# Mutations in a minibinder against a DUF4145 domain-containing protein

The target was a DUF4145 domain-containing protein from Gammaproteobacteria.

Target sequence: MSHPLLSMPERTEESDAVYAVLGRALAYATEFENNCRTLAHLFDIEKSDTEFSCEIYKLVKSGTLHAKIKLLIDGHELPDWVEDKVHEARKARNFIAHEAAEDHRRMMSTPQLMKSFETTIMQMTGEIAYGNQIVLDVTRMLKEGKRDHGSDIVAYSFAVASWISRDNF

Starting binder sequence: SSSILYALLAYILFFLKDMKSEEGKKIYEKIQEVLNNGESEEAKKEIAREVVEFFKNSKSPDIKRLVEIIEKEL

A model of the two together, with the target as the first chain:
């Protein structure tokens, strides 16, 4: 019999599948973090011991990203919405990495709460994937020194959200 | 087999989360209810059609692409 103060959610086929959704989301959120570090290095920004989201957020808010792009690709500027989307992706990544699991005991207590938990994680991961594709497109443009048409961000981010879901089991 | 409509509806919430209109907020809530209650495939298709109608006249390239993806699964 488990210790009353250490009660953990029952492991079932369903709850294990939902925890796997969170695991895949965390793996993807970590990929986004790594890609943000790569982009930060292209701007000759000294590494920081702070969270990666602070570094890329500073670049976006300062306008340094736009100035560097302008110099590298013949004066082309990033769309005004880039800052907002990368910022929102940063917030969604922080949720997945630091907050999503905080309430896991309650969220695993019923099938309805498990579905709500999974839905939230998928929504957040879609948001991360949208911002991640922007980061990857900007990184490619900087490395190649020219503008391209960009990726199909909506289709890509949906594919990521679908990939983490239980529906692919 | 699992339905891709579940994944699609969960993803649609990303595009609806900041809607200010009363209609948009109602659709957001309907999607959450359908997903949380394990509703039928027909219920999922019905709400997906409501999303398409809601975004029908959008000029946003992102929204136009989203609508294309939804219609492909209907």
């Amino acid at each position: 019999m488990s210790h009353p103060l250490l009660s953990m959610p029952e492991r079932t086929e369903e709850s294990d599948a939902v925890y796997a959704v969170l695991g895949r989301a965390l793996a993807y959120a970590t990929e986004f973090e790594n890609n943000c570090r790569t982009l930060a290095h292209l701007f000759d920004i000294e590494k920081s011991d702070t969270e990666f989201s602070c570094e890329i957020y500073k670049l976006v808010k300062s306008g340094t990203l736009h100035a560097k792009i302008k110099l590298l690709i013949d004066g082309h500027e990033l769309p005004d919405w880039v800052e907002d989307k990368v910022h929102e992706a940063r917030k969604a990544r922080n949720f997945i990495a630091h907050e999503a699991a905080e309430d896991h005991r309650r969220m695993m207590s019923t099938p309805q709460l498990m579905k709500s938990f999974e839905t939230t994680i998928m929504q957040m991961t879609g948001e991360i994937a949208y911002g991640n594709q922007i980061v990857l497109d900007v990184t490619r443009m900087l490395k190649e020194g020219k503008r391209d048409h960009g990726s199909d961000i909506v289709a890509y981010s949906f594919a990521v959200a679908s990939w983490i879901s239980r529906d692919n089991f | 087999s699992s339905s891709i409509l579940y994944a699609l509806l969960a993803y649609i919430l990303f595009f609806l989360k900041d809607m200010k209109s009363e209609e948009g907020k109602k659709i957001y809530e309907k999607i959450q209810e359908v997903l949380n209650n394990g509703e039928s495939e027909e219920a999922k298709k019905e709400i997906a059609r409501e999303v398409v109608e809601f975004f029908k006249n959008s000029k946003s390239p992102d929204i136009k692409r989203l609508v294309e993806i939804i219609e492909k699964e209907l």

All structures and changes in binding described here were predicted computationally, and none was confirmed by measurement.

## Y11V

The Y11V variant was predicted to bind the target worse than the starting design and was dropped. Y11, in the first helix of the binder, lay against target residues G126, S157, F158 and A161, and formed hydrogen bonds with S157 and the backbone of V154. With valine in its place, the complex could not be modelled with confidence. Valine is short and has no hydroxyl group, so it probably could neither fill the space nor replace the polar contacts. The starting design remained the template, meaning the best design so far and the basis for the next mutant.

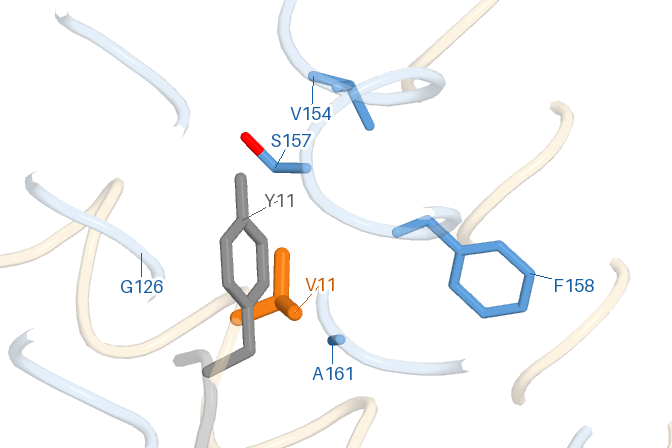
Y11V is shown with the old side chain in gray, the new one in orange, and target residues G126, V154, S157, F158 and A161 in blue. Only one of the repeated predictions is pictured each time, with dashes for its possible hydrogen bonds; the text counts only contacts that most of the models share.

## F14D

F14D was predicted to hurt binding to the target. F14, about one turn along the binder's first helix from Y11, rested on target residues E127 and Y130. The mutant gave no reliable binding pose, so the contacts of D14 could not be assigned. Aspartate would remove a broad nonpolar surface and bring a negative charge close to the target's E127, and either change could have contributed. F14 was retained.

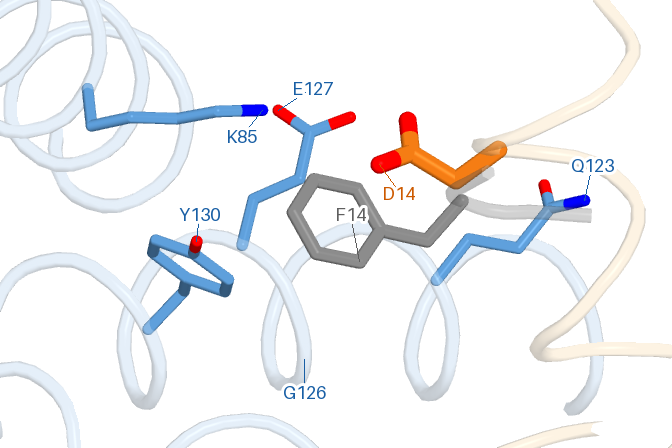
F14D is shown with target residues K85, Q123, G126, E127 and Y130.

## N36V

Carrying N36V, the binder was predicted to attach to the target far more firmly. N36, in the binder's second helix, had touched target S116 without forming a hydrogen bond to it. V36 kept that contact and also packed against target Q112. An amide that is partly shielded from water without gaining a partner carries an energetic cost, whereas valine can lie against the carbon atoms of polar side chains with no such penalty. This may explain the gain, although the visible change in contacts was modest for its size. The N36V mutant became the template.

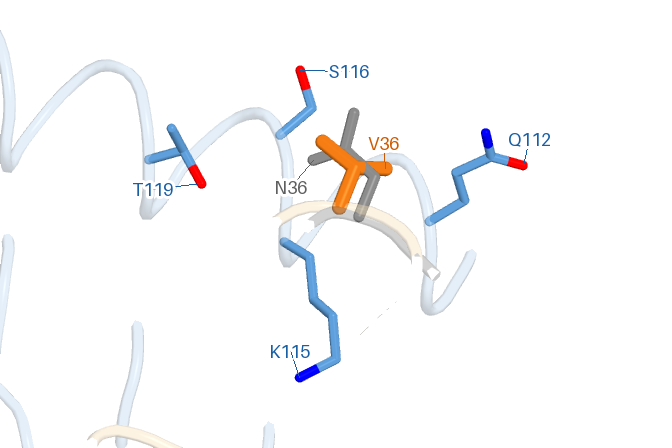
N36V is shown with target residues Q112, K115, S116 and T119.

## Y11V on the N36V template

Variant Y11V gave a predicted loss of affinity relative to the new template. This time a pose was obtained, in which V11 only grazed target S157, F158 and A161. The tyrosine's packing against target G126 and V154 was gone, as were its hydrogen bonds. Elsewhere, binder Y6 gained contact with target M122, but binder Y28 lost a hydrogen bond to target Q123 and binder I69 lost contact with target F158. Valine appeared too small for the site in either background, and the mutation was discarded.

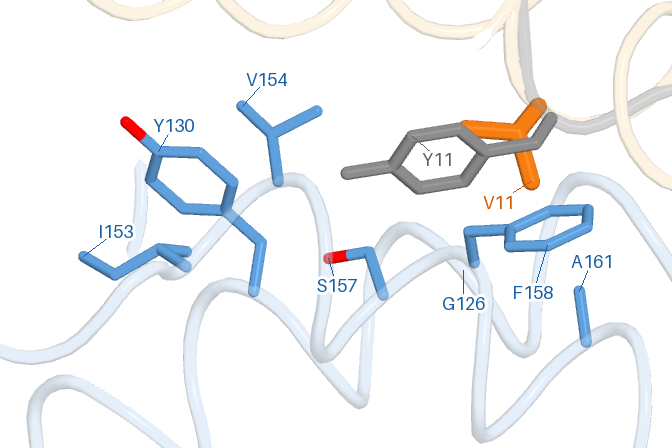
Y11V is shown with target residues G126, Y130, I153, V154, S157, F158 and A161.

## R65K

The R65K variant was expected to bind the target far worse and was rejected. R65, in the binder's fourth helix, packed against target D152 and V154 and formed a salt bridge with D152. Although lysine preserved the positive charge, no dependable pose emerged. Arginine reaches further, and its flat guanidinium group can engage a carboxylate while also providing a packing surface. The result suggested that this geometry mattered in addition to the charge.

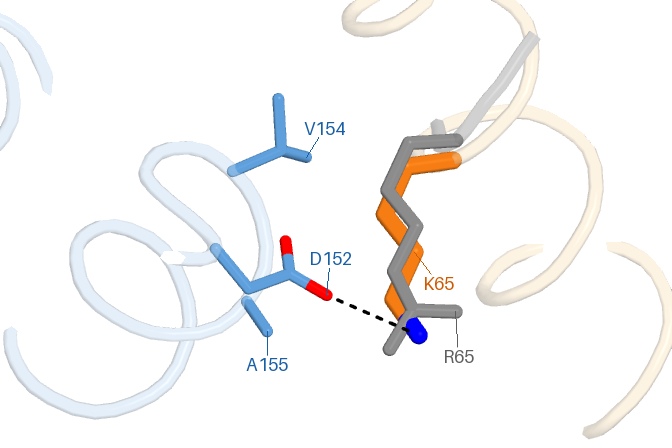
R65K is shown with target residues D152, V154 and A155.

## F14R

F14R was predicted to hurt binding severely. In this template, binder F14 packed against target K85, E127 and Y130. R14 still touched E127, but it lost the contact with Y130 and placed its positive charge near that of K85.

The surrounding interface also shifted. Binder Y6 gained a hydrogen bond to target E118 and contact with M122, and binder A7 met target F158. Binder Y6 and Y28 lost hydrogen bonds to the target's T119 backbone and Q123, respectively, and binder K17 no longer packed on target E127. Taken with F14D, this suggested that a site flanked by both a lysine and a glutamate was a poor place for a charge of either sign. The template was unchanged.

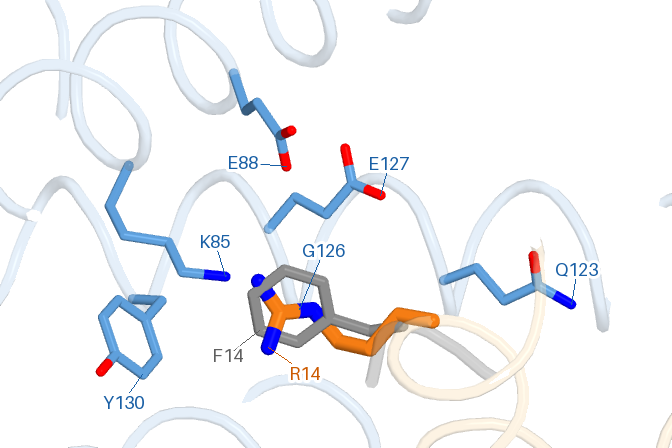
F14R is shown with target residues K85, E88, Q123, G126, E127 and Y130.

## L8F

Carrying L8F, the binder was predicted to hold the target much less firmly. L8, in the binder's first helix, packed against target F158, and F8 did the same. New contacts formed from binder Y6, A7 and L66 to target M122, S162 and F158, respectively. However, binder Y11 and F15 both lost their packing on target V154, and Y11 lost its hydrogen bond to that residue's backbone. The larger ring may have shifted the helix enough to loosen its hold on V154, a cost that the added contacts did not appear to offset. L8 was kept.

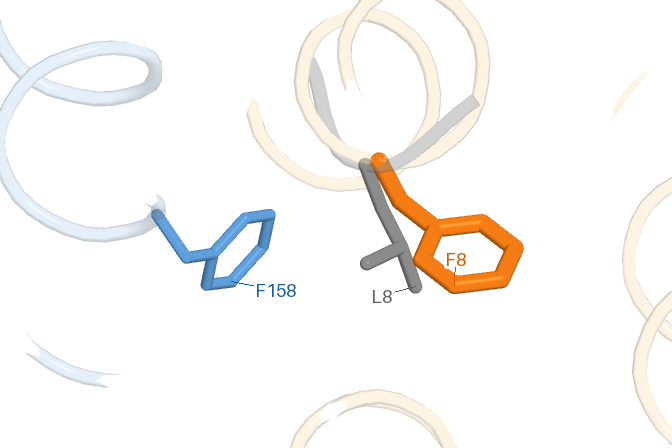
L8F is shown with target residue F158.

## L8D

Variant L8D gave a large predicted loss of affinity. The packing of binder L8 on target F158 could not be compared with a new arrangement, because the mutant was not placed on the target with confidence. A carboxylate beside a phenyl ring would give up contact with water and receive little in return. The two mutations at position 8 together implied a need for a nonpolar side chain of moderate size, and leucine again stayed in the template.

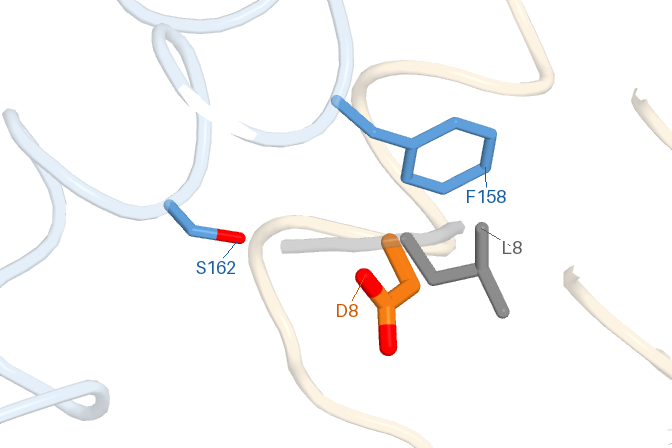
L8D is shown with target residues F158 and S162.

## I69Y

The I69Y variant was computed to bind the target far worse and was set aside. I69, one turn beyond R65 in the binder's fourth helix, lay on a nonpolar patch formed by target V154, A155 and F158. No trustworthy pose was found with tyrosine. Its long, rigid ring may have been too bulky for the space between the helices, although without a pose this remained an inference.

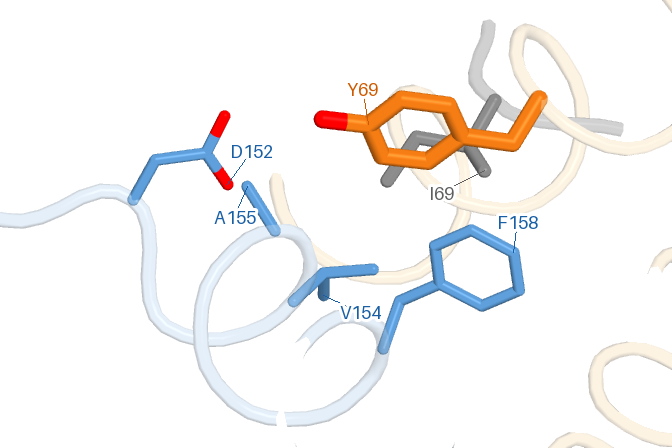
I69Y is shown with target residues D152, V154, A155 and F158.

## I69V

I69V was predicted to be very harmful to binding as well. Valine retained the branched, nonpolar character of binder I69 and lacked only a methylene group, yet the modelled complex was again unreliable. The shorter side chain may have failed to span target V154, A155 and F158, but there were no new contacts from which to explain so large an effect. Since both a larger and a smaller residue fared badly, position 69 appeared to need a close fit, and isoleucine was retained.

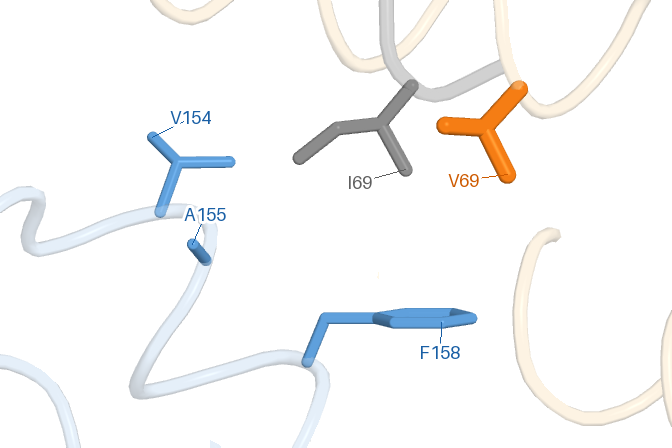
I69V is shown with target residues V154, A155 and F158.

## I4V

Carrying I4V, the binder was expected to attach less firmly. I4, near the start of the binder's first helix, bridged the aromatic rings of target F158 and F169. V4 kept the contact with F169 but no longer packed on F158. The extra reach of isoleucine apparently allowed it to cover both rings, so the shortened side chain buried less nonpolar surface. The mutation was not carried forward.

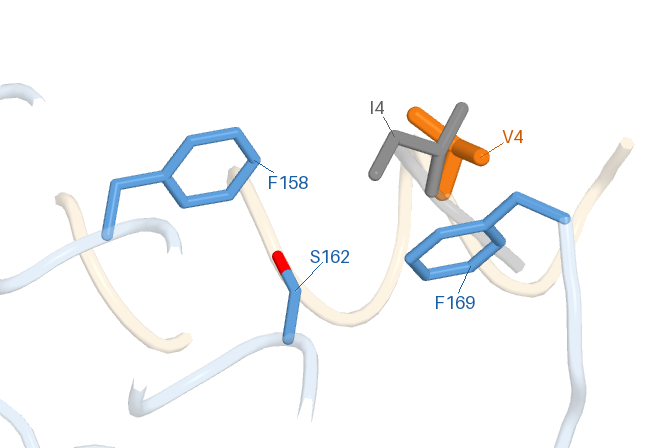
I4V is shown with target residues F158, S162 and F169.

## F14M

Variant F14M gave a predicted gain in affinity. Like F14, binder M14 packed against target E127 and Y130, but it exchanged the contact with K85 for one with G126. Glycine has no side chain and leaves a hollow on a helix surface, which flexible methionine may follow more closely than a rigid ring can. Unlike aspartate and arginine, methionine also introduced no charge. The hydrogen bond from binder Y28 to target Q123 was lost, which suggested that it was dispensable. F14M joined N36V in the template.

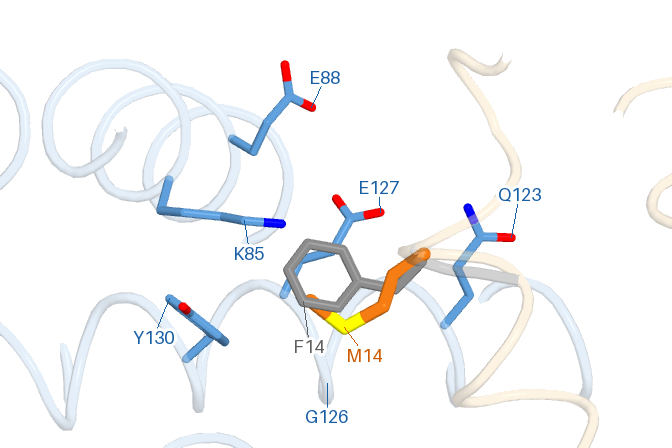
F14M is shown with target residues K85, E88, Q123, G126, E127 and Y130.

## K17A

The K17A variant was predicted to bind the target worse and was dropped. K17, toward the end of the binder's first helix, formed salt bridges with target E88 and E127. A17 lost these and made only marginal contact with target Q123. Binder Y28 regained its hydrogen bond to Q123, but this did not appear to compensate. A long, positively charged side chain seemed well suited to this acidic part of the target.

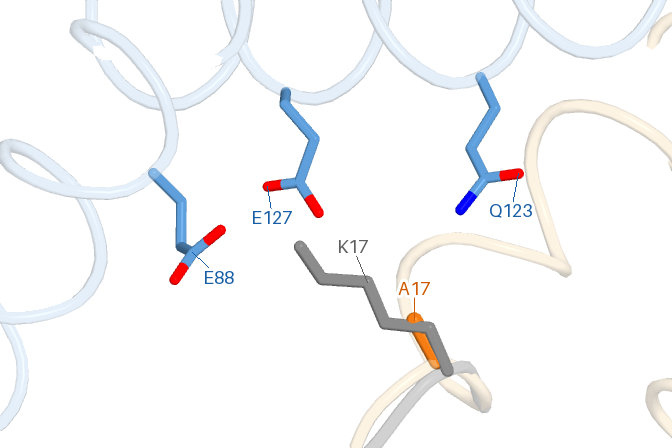
K17A is shown with target residues E88, Q123 and E127.

## L13H

L13H was predicted to weaken binding greatly. L13, in the binder's first helix, packed on target Q123, and H13 replaced this packing with a hydrogen bond. Target Q123 also gained a hydrogen bond to the backbone of binder A10 and contact with binder M14.

Further along the helix, binder Y6 moved its packing from target E118 to K115 and lost its hydrogen bond to the T119 backbone, while binder A10 lost contact with target M122. The short, rigid imidazole may have engaged Q123 only at the expense of the packing around it. The mutant was rejected.

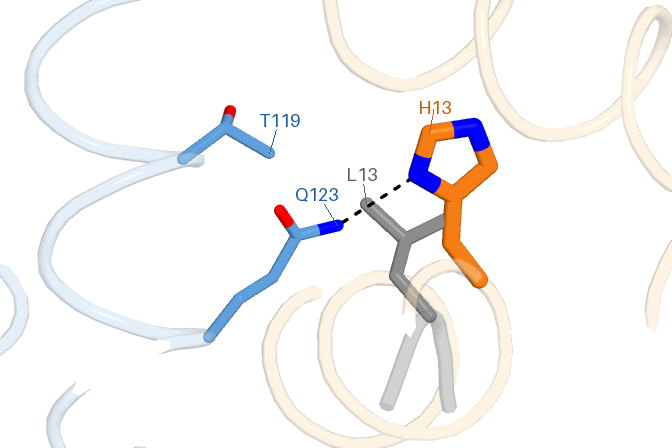
L13H is shown with target residues T119 and Q123.

## A7P

Carrying A7P, the binder was predicted to attach to the target more firmly. A7, early in the binder's first helix, had only brushed target M122, F158, S162, S165 and F169. P7 packed against M122, S165 and F169. Binder S2 also gained contact with target D167, while binder Y6 lost its hydrogen bond to the target's T119 backbone.

Proline usually disrupts helices because it lacks a backbone NH, but it is more readily tolerated near their N-terminal ends. Here its ring probably filled space that alanine had left open. A7P was added to the template alongside F14M and N36V.

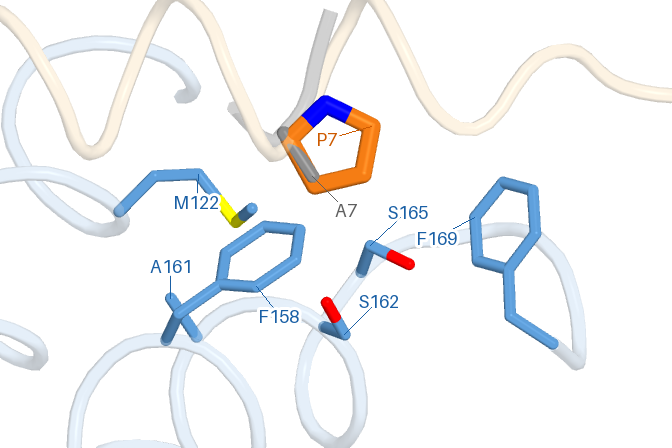
A7P is shown with target residues M122, F158, A161, S162, S165 and F169.

## L13R

Variant L13R produced a predicted gain in affinity. Whereas binder L13 had simply rested on target Q123, R13 packed against both T119 and Q123 and formed hydrogen bonds to their side chains and to the T119 backbone. Binder Y6 switched its hydrogen bond from target T119 to E118 while packing on T119, and binder P7 gained contact with target S162.

The contrast with histidine suggested that polarity alone was insufficient. Arginine's long, flexible stem probably preserved leucine-like packing while delivering hydrogen-bond donors to the target's oxygen atoms. This mutant became the template.

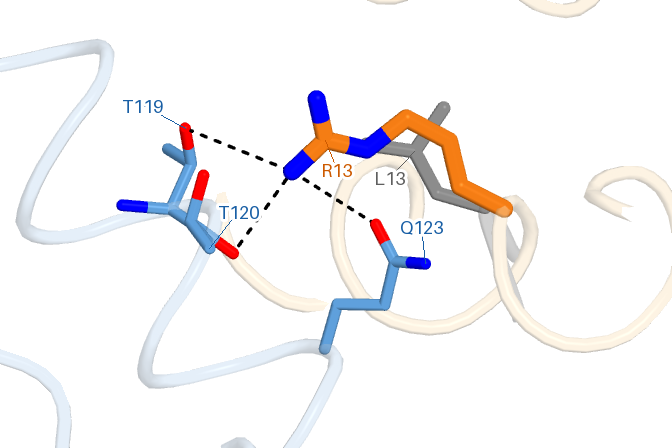
L13R is shown with target residues T119, T120 and Q123.

## Y11L

The Y11L variant was predicted to bind the target far worse and was discarded. Binder L11 packed only on target S157, losing the tyrosine's contacts with G126, V154, F158 and A161 together with its hydrogen bonds. Binder P7 shifted from target S162 to F158, binder F15 met target Y130, and binder Y6 left target E118 to hydrogen-bond with T119. As with valine, an aliphatic residue appeared unable to substitute for tyrosine. These mutations removed the ring and the hydroxyl together, so their separate contributions remained unresolved.

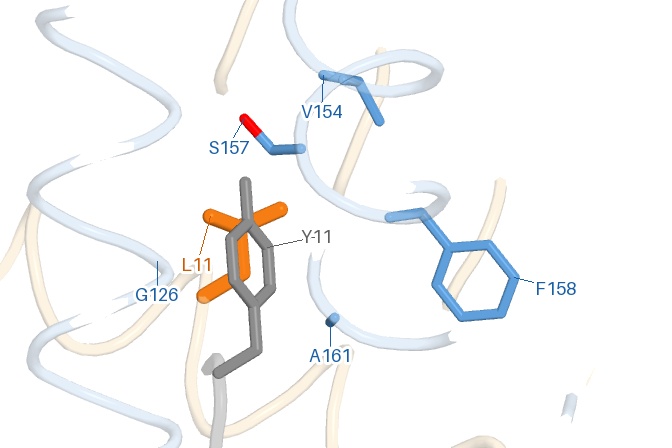
Y11L is shown with target residues G126, V154, S157, F158 and A161.

## Final design and preferences of the target

The best design overall was A7P/L13R/F14M/N36V. It was predicted to bind far better than the starting design, and its interface was modelled with confidence.

Final binder sequence: SSSILYPLLAYIRMFLKDMKSEEGKKIYEKIQEVLVNGESEEAKKEIAREVVEFFKNSKSPDIKRLVEIIEKEL

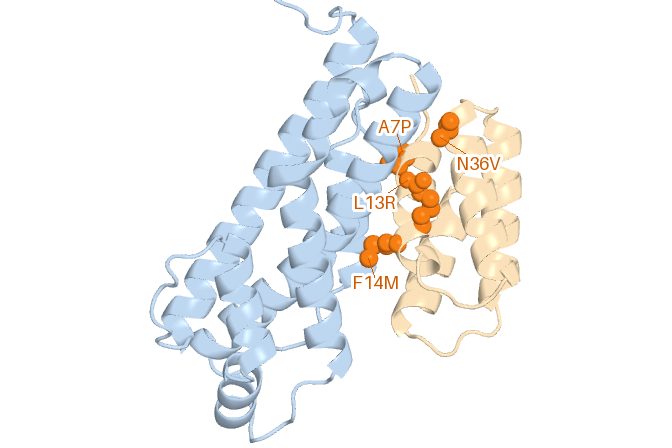
The whole final complex is shown with the target in pale blue, the binder in pale orange and the side chains that differ from the start as orange spheres.

The predictions favored a closely fitted, largely nonpolar core around target V154 and F158. This was supplied by binder Y11, which combined broad packing with hydrogen bonds, and by I4, L8 and I69. They also favored proline at binder position 7 near target S162 and F169, uncharged and flexible methionine at 14 over target G126, E127 and Y130, and valine at 36 against target Q112 and S116. Around this core they favored long, basic side chains on the binder: R13 for target T119 and Q123, K17 for target E88 and E127, and R65 for target D152.

The binder changes that the predictions disfavored were smaller side chains at 4, 11 and 69, aromatic bulk at 8 and 69, aspartate at 8, either charge at 14, histidine at 13 and loss of the lysine at 17. Even the conservative mutations R65K and I69V carried large predicted penalties, which suggested that this target required a match in length and shape as well as in chemical class.